Interviewer: The target is a homeobox domain-containing protein from Meloidogyne incognita.

Target sequence: MFSEKSLISLLEHRFSEQKYLASTERALLASQLKIRDGQVKTWFQNRRTKWRRKIDEEESKKKSERK

Starting nanobody, numbered sequentially like the target: QVQLVESGGGLVQAGDSLRLSCAASGLTSSLYESGWFRQAPGREREFVASILRVGLTFYGTDSVKGRFAISRDNAKNTMYLQMNSLKPEDTAVYYCAATSTYNSPSDFDYWGQGTQVTVSS

Predicted complex (target, then binder):
């Protein structure tokens, strides 16, 4: 049984280990979490977008801090 | 138009090394992320490695980490995948891929034609 908080925690943990899932890995994770395969796919796509944006912002901030 | 061309594939024996190259042309701006995927017969395309414009690198599975290394030569617009300690399960068509933006819905917008890597036991 997974609460919404527990579900998000499990997805975040997996993302910290692996940014991209193969379809078999994604289907297994979806089954383990009792959600649709497409929901995991979309979650990872959105999470990668947020992750990339954060990296870009952090690197831009570092470049400007010495000026 | 952006074009990606892979090279360096071939037939090798288990334990050998190979270095794949991905040359980019037609660029109007720097690429945000470049990477490698692979597809073995009967399997879905699998993420192998990527490198961001800022130099950070990421790898797919634990079996790839420590054996493969992605790198880039910005002056040549060329990305490399050094593959060491090759195993038969590394046999696949290897594709380079890239994007010029961090918010692409498909992650990678440009793809090469692929280069075959075959590792015999």
């Amino acid at each position: 049984m997974f609460s919404e908080k527990s579900l998000i925690s499990l997805l975040e943990h997996r993302f910290s280990e692996q940014k991209y899932l193969a379809s078999t890995e994604r289907a297994l994770l979806a089954s383990q979490l009792k959600i649709r395969d497409g929901q995991v796919k979309t979650w990872f796509q959105n999470r990668r977008t947020k992750w990339r944006r954060k990296i870009d912002e952090e690197e831009s901030k570092k470049k400007s801090e010495r000026k | 138009q952006v074009q990606l061309v892979e090279s360096g594939g071939g037939l090798v024996q288990a334990g050998d090394s190979l270095r794949l190259s991905c040359a980019a042309s037609g660029l109007t701006s720097s690429l945000y992320e470049s990477g490698w995927f692979r597809q073995a017969p009967g399997r879905e395309r699998e993420f192998v490695a990527s490198i961001l414009r800022v130099g950070l690198t990421f790898y797919g599975t634990d079996s790839v980490k420590g054996r493969f290394a992605i790198s880039r030569d910005n002056a040549k617009n060329t990305m490399y995948l050094q593959m060491n300690s090759l195993k038969p399960e590394d046999t696949a068509v290897y594709y380079c891929a890239a994007t010029s933006t961090y918010n692409s819905p498909s992650d990678f917008d440009y793809w090469g034609q692929g280069t075959q890597v075959t590792v015999s036991s």

Designer: All structures and binding effects discussed here are computed predictions, not measurements.

Interviewer: The first round changes the nanobody's phenylalanine 58 to leucine, asparagine 103 to aspartate and serine 106 to histidine. What happens?

Designer: The design is more likely to bind, by the model, and becomes the parent sequence. In CDR2, Leu58 keeps the packing against target Lys19 and Trp51 and adds Tyr20. In CDR3, Asp103 forms a salt bridge with target Arg53, while position 106 still has no stable contact. No single replacement can take the credit.

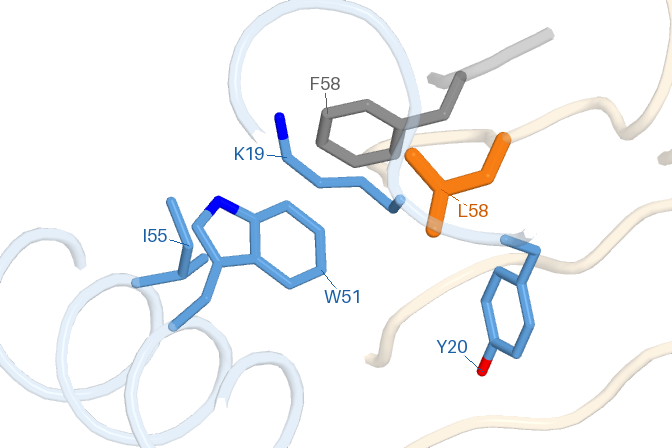
Phenylalanine 58 to leucine, with the old side chain gray, the new one orange, and target Lys19, Tyr20, Trp51 and Ile55 blue. In every panel, a dashed line is a polar contact in that particular model; some don't hold up in repeat predictions, and the text doesn't count them.

Interviewer: And leucine 52 to phenylalanine, in CDR2?

Designer: Binding becomes more likely in the model, so this is carried forward. Leucine packs against target Trp51 and Ile55, and phenylalanine also reaches Arg52. The larger ring probably covers this helix surface better, although nanobody Glu33 loses a hydrogen bond to target Tyr20.

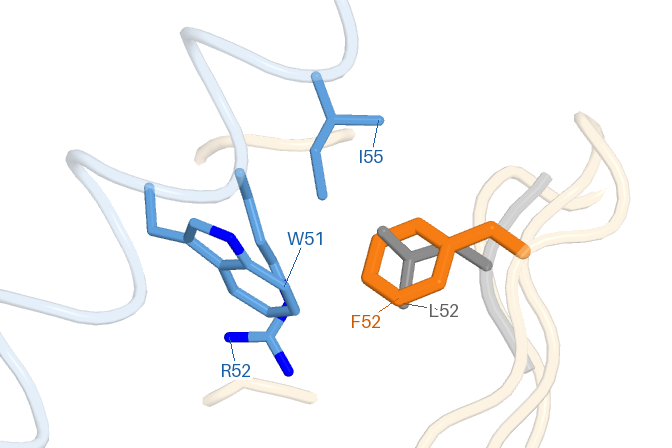
Leucine 52 to phenylalanine, beside target Trp51, Arg52 and Ile55.

Interviewer: What about serine 104 to proline, in CDR3?

Designer: By the model, it is far less likely to bind. Both residues only graze target Thr49, but nanobody Asp107 loses its packing on target Tyr20. Proline may constrain the loop unfavorably.

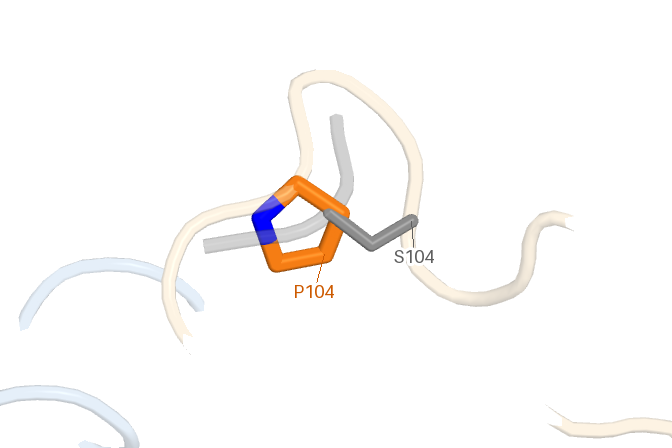
Serine 104 to proline, with no target residue close enough to draw.

Interviewer: Phenylalanine 108 to leucine?

Designer: The predicted chance of binding falls sharply, and no reliable complex emerges. Phe108 only brushes target Tyr20 and Arg52, so its contacts don't explain this. The ring might support CDR3 itself.

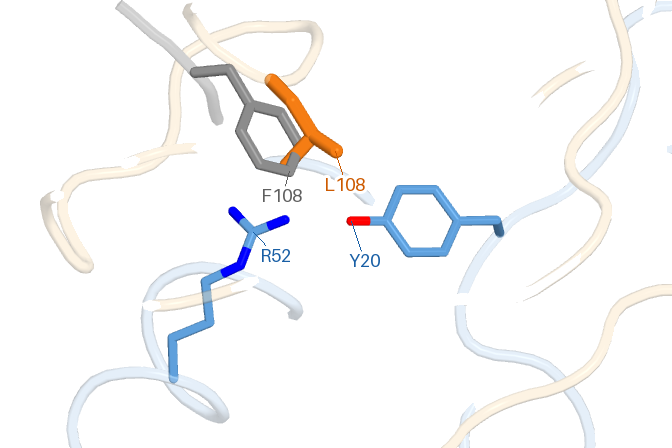
Phenylalanine 108 to leucine, near target Tyr20 and Arg52.

Interviewer: How does its neighbor fare, with aspartate 107 to serine?

Designer: That variant is much less likely to bind, and the model cannot place it confidently. Asp107 packs on target Tyr20 and forms salt bridges with Arg48 and Arg52. Serine has no charge to offer those arginines.

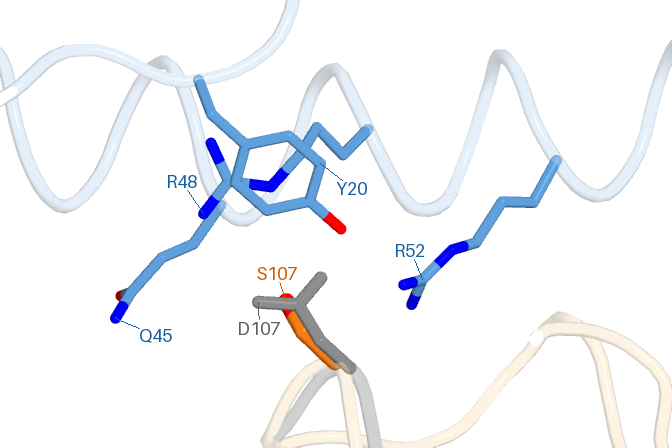
Aspartate 107 to serine, with target Tyr20, Gln45, Arg48 and Arg52.

Interviewer: And aspartate 107 to glutamate?

Designer: Again the model finds binding far less likely, with no dependable pose. Charge alone is evidently insufficient: the longer side chain probably misplaces the carboxylate.

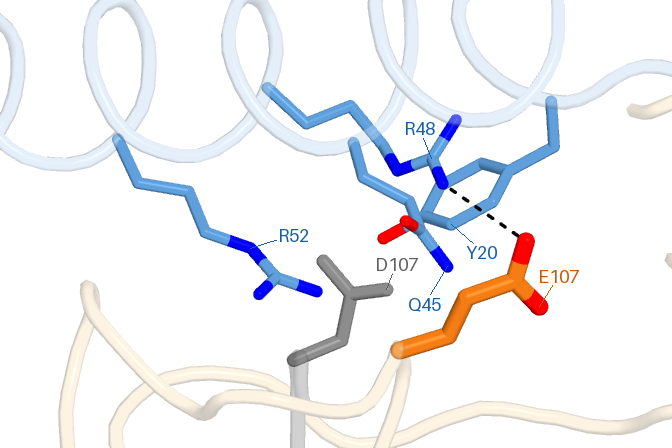
Aspartate 107 to glutamate, with target Tyr20, Gln45, Arg48 and Arg52.

Interviewer: What does aspartate 103 to histidine do?

Designer: It makes predicted binding much less likely and leaves the pose uncertain. In this parent sequence Asp103 merely grazes target Thr49, so direct contacts say little. Losing a negative charge near an arginine-rich helix may matter.

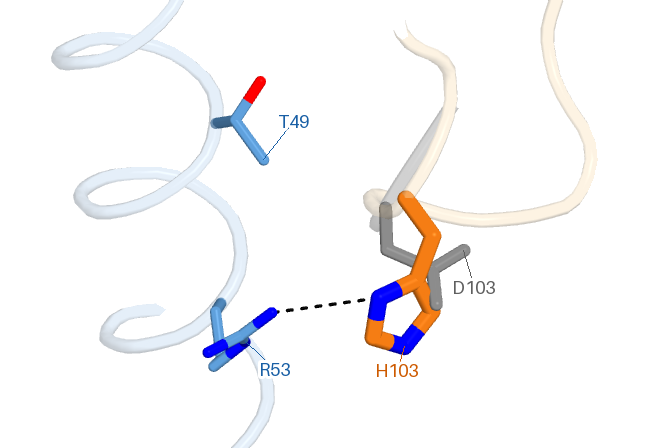
Aspartate 103 to histidine, near target Thr49 and Arg53.

Interviewer: In the nanobody's CDR2, arginine 53 to tryptophan?

Designer: The design is far less likely to bind, by the model, which finds no convincing arrangement. The arginine forms a salt bridge with target Glu59, something a neutral ring cannot do.

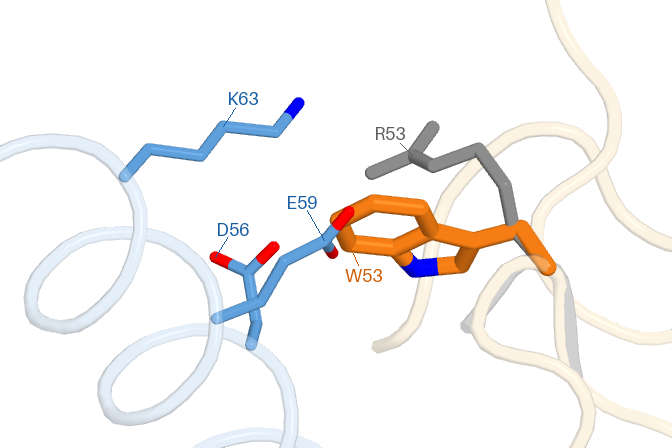
Arginine 53 to tryptophan, laid onto the earlier design's pose near target Asp56, Glu59 and Lys63.

Interviewer: Suppose we combine phenylalanine 52 to leucine, leucine 58 to phenylalanine and proline 105 to asparagine?

Designer: Modelled binding becomes far less likely, with no trustworthy pose. This undoes earlier replacements that pack around target Trp51, and alters Pro105, whose backbone hydrogen-bonds to target Gln45. Their effects can't be separated.

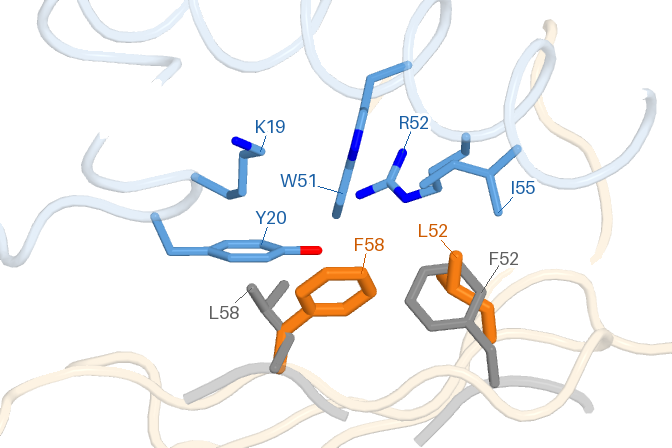
Leucine 58 to phenylalanine and phenylalanine 52 to leucine, with target Lys19, Tyr20, Trp51, Arg52 and Ile55.

Interviewer: Aspartate 107 to asparagine?

Designer: Much less likely to bind, says the model, and the complex is unresolved. Asparagine has nearly aspartate's shape but cannot form salt bridges with target Arg48 and Arg52. Together with serine and glutamate, it suggests that both charge and length matter.

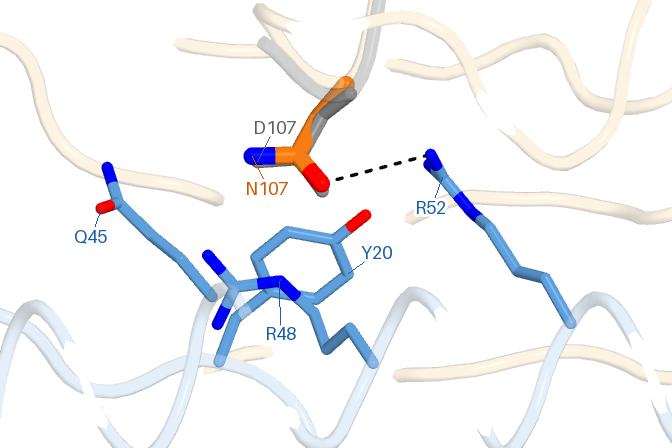
Aspartate 107 to asparagine, with target Tyr20, Gln45, Arg48 and Arg52.

Interviewer: What about glutamate 33 to glutamine, tyrosine 102 to arginine and phenylalanine 108 to tryptophan together?

Designer: The predicted likelihood of binding drops steeply, and no pose is reliable. Glu33's salt bridge to target Arg52 is forfeited, and a positive charge replaces the Tyr102 ring that packs on target Arg52, Arg53 and Asp56. The lightly contacting position 108 also grows. Any of these could contribute.

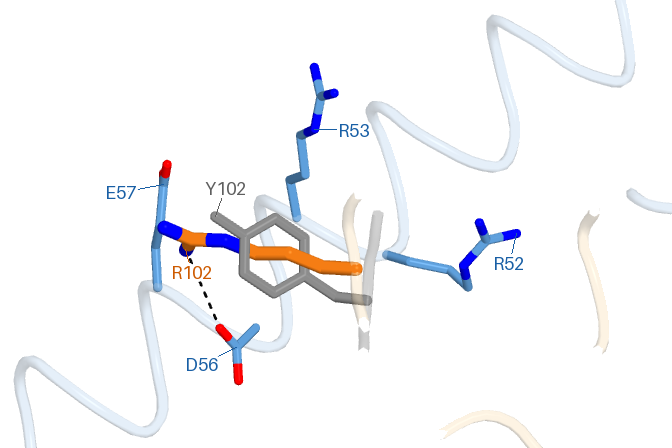
Tyrosine 102 to arginine, with target Arg52, Arg53, Asp56 and Glu57.

Interviewer: And glutamate 33 to glutamine alone, in CDR1?

Designer: Even alone, it leaves the design far less likely to bind in the model. Glutamine hydrogen-bonds to target Tyr20 and Arg52, but the salt bridge is gone. Nanobody Phe108 gains packing on target Tyr20, while Leu56 loses it on target Trp51. Neutral hydrogen bonds seem a poor substitute for the charge.

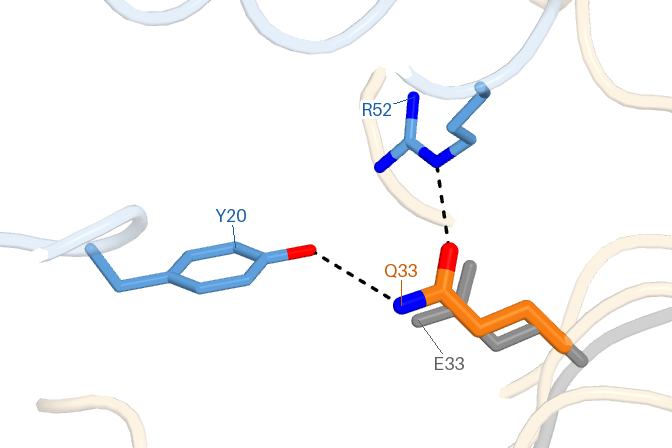
Glutamate 33 to glutamine, beside target Tyr20 and Arg52.

Interviewer: How about arginine 53 to lysine, serine 104 to valine and histidine 106 to serine?

Designer: That combination is less likely to bind, by the model. Lysine stays positive but loses the salt bridge to target Glu59. Val104 makes no lasting contact, and position 106 still just brushes target Gln45. Nanobody Pro105 gains a backbone hydrogen bond to target Thr49, while Tyr32 stops packing on target Asp56. The lost bridge is a plausible cause, but it isn't isolated.

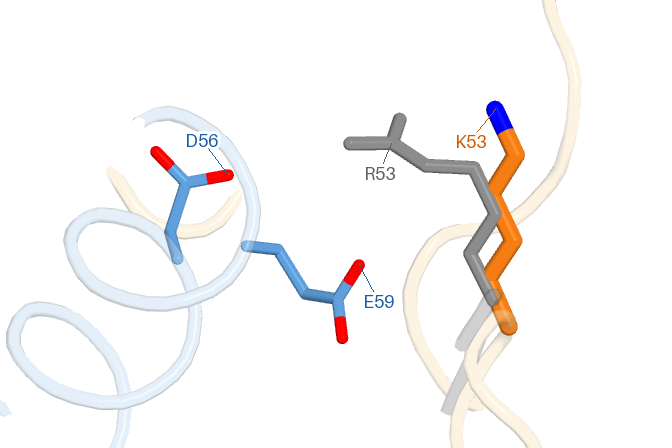
Arginine 53 to lysine, near target Asp56 and Glu59.

Interviewer: Glutamate 33 to tyrosine?

Designer: The model rates binding much less likely. Tyrosine hydrogen-bonds to target Tyr20 and packs on Trp51 and Arg52, but gives up the salt bridge. Nanobody Glu44 also loses its bridge to target Arg26, and Leu56 its packing on target Trp51. As with glutamine, new contacts apparently can't replace the acid.

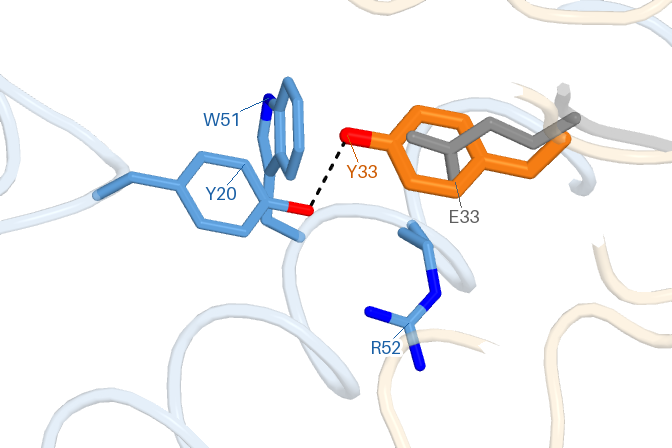
Glutamate 33 to tyrosine, with target Tyr20, Trp51 and Arg52.

Interviewer: And the nanobody's arginine 53 to tyrosine?

Designer: Binding is far less likely by prediction, with no settled pose. Like tryptophan, tyrosine probably fares badly because it offers target Glu59 no positive charge.

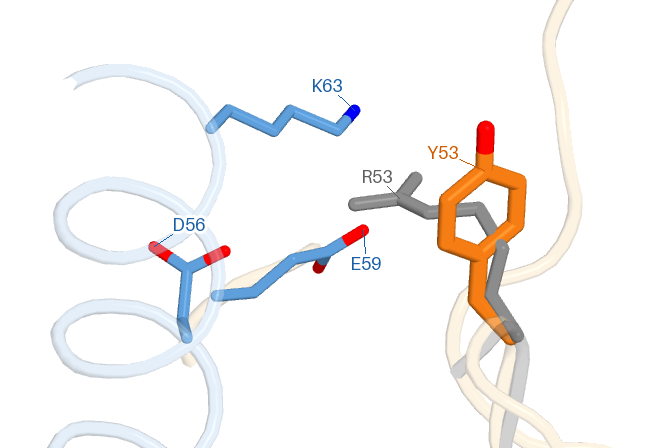
Arginine 53 to tyrosine, laid onto the earlier design's pose near target Asp56, Glu59 and Lys63.

Interviewer: What comes of tyrosine 32 to lysine, in CDR1?

Designer: It is more likely to bind, by the model, and becomes the parent sequence. Tyrosine packs on target Arg52 and Asp56 and hydrogen-bonds to the Arg52 backbone. Lysine keeps only Asp56 as a partner but adds a salt bridge to it, which plausibly explains the gain.

Nearby, nanobody Glu33 now packs on target Arg52, and Asp103 regains its bridge to target Arg53. Tyr102 trades packing on that arginine for a backbone hydrogen bond, and Asp107 stops packing on target Tyr20.

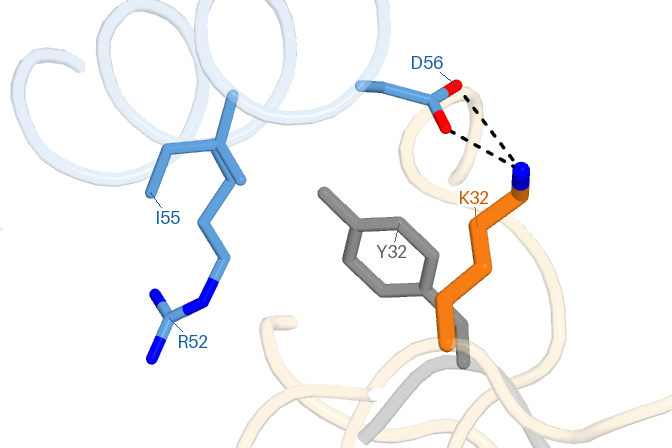
Tyrosine 32 to lysine, with target Arg52, Ile55 and Asp56.

Interviewer: Proline 105 to isoleucine?

Designer: The design is about as likely to bind as before in the model, so proline stays. Here proline only grazes target Gln45, whereas isoleucine makes a backbone hydrogen bond to it, with no evident benefit.

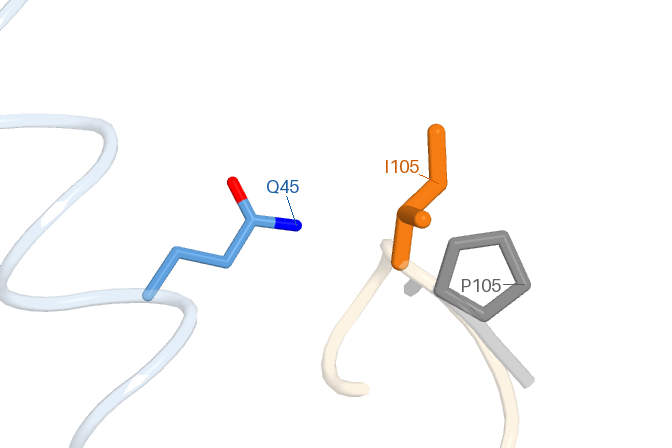
Proline 105 to isoleucine, beside target Gln45.

Interviewer: Aspartate 103 to glutamate?

Designer: The predicted chance of binding is essentially unchanged, and aspartate stays. The salt bridge with target Arg53 fades to a slight contact, and nanobody Phe37 loses its packing on target Tyr20. Given the histidine result, negative charge here may matter more than that particular bridge.

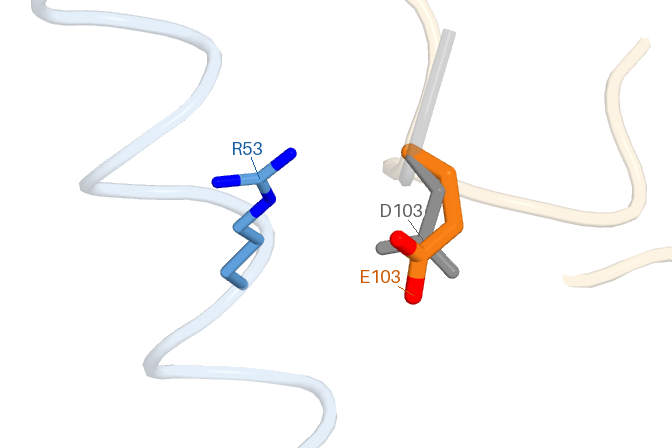
Aspartate 103 to glutamate, beside target Arg53.

Interviewer: And arginine 53 to aspartate, proline 105 to arginine and aspartate 107 to glutamine?

Designer: By the model, the result is far less likely to bind and has no credible pose. The charge facing target Glu59 is reversed, the acid pairing with target Arg48 and Arg52 is removed, and position 105 brings a positive charge toward a basic helix. Their individual shares are unknown.

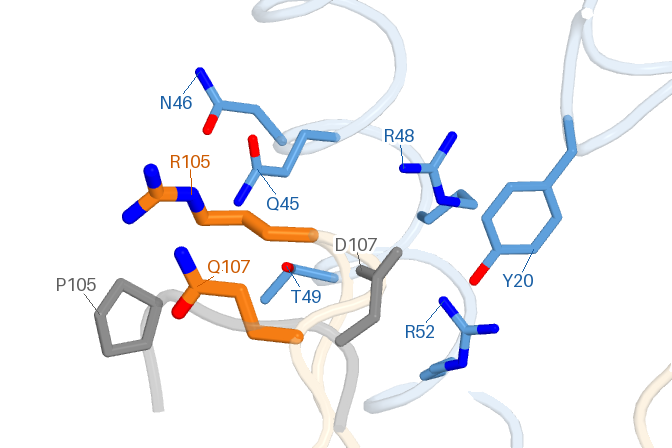
Aspartate 107 to glutamine and proline 105 to arginine, laid onto the earlier design's pose near target Tyr20, Gln45, Arg48 and Arg52.

Interviewer: Which design comes out best overall?

Designer: The one carrying Lys32, Phe52, Leu58, Asp103 and His106. The model gives it a confident interface and finds it far more likely to bind than the starting nanobody.

Its sequence: QVQLVESGGGLVQAGDSLRLSCAASGLTSSLKESGWFRQAPGREREFVASIFRVGLTLYGTDSVKGRFAISRDNAKNTMYLQMNSLKPEDTAVYYCAATSTYDSPHDFDYWGQGTQVTVSS

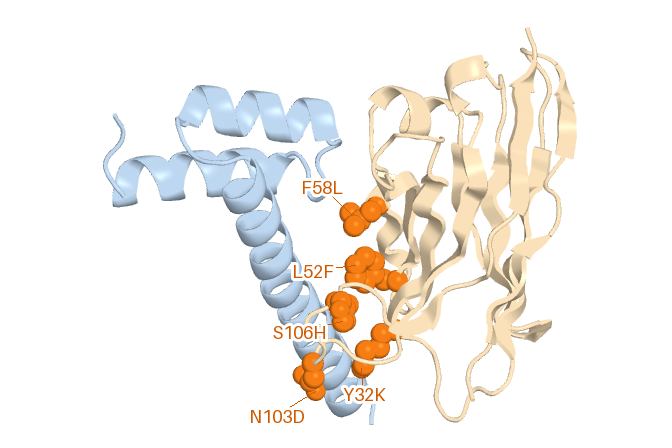
The whole final complex, with the target pale blue, the nanobody pale orange and side chains that differ from the start as orange spheres.

Interviewer: What does this target want from a binder?

Designer: The predictions favor matching the charges along its helix. Target Arg48 and Arg52 call for aspartate specifically at nanobody position 107, and Arg52 also for glutamate at 33. Either acid suits position 103, near target Arg53. Farther along, target Asp56 and Glu59 are best met by Lys32 and the nanobody's Arg53.

They also favor hydrophobic packing around target Trp51, Ile55 and Tyr20, supplied by Phe52, Leu56, Leu58 and the framework's Phe37 and Phe47. Nanobody Tyr102 lies against target Arg52 and Asp56, and Glu44 pairs with target Arg26, though neither is tested alone.

The predictions argue against neutral replacements at 33 or 107, lengthening Asp107, aromatic rings at 53 and histidine at 103. Proline at 104 and leucine at 108 are also disfavored, even though those positions make little contact with the target.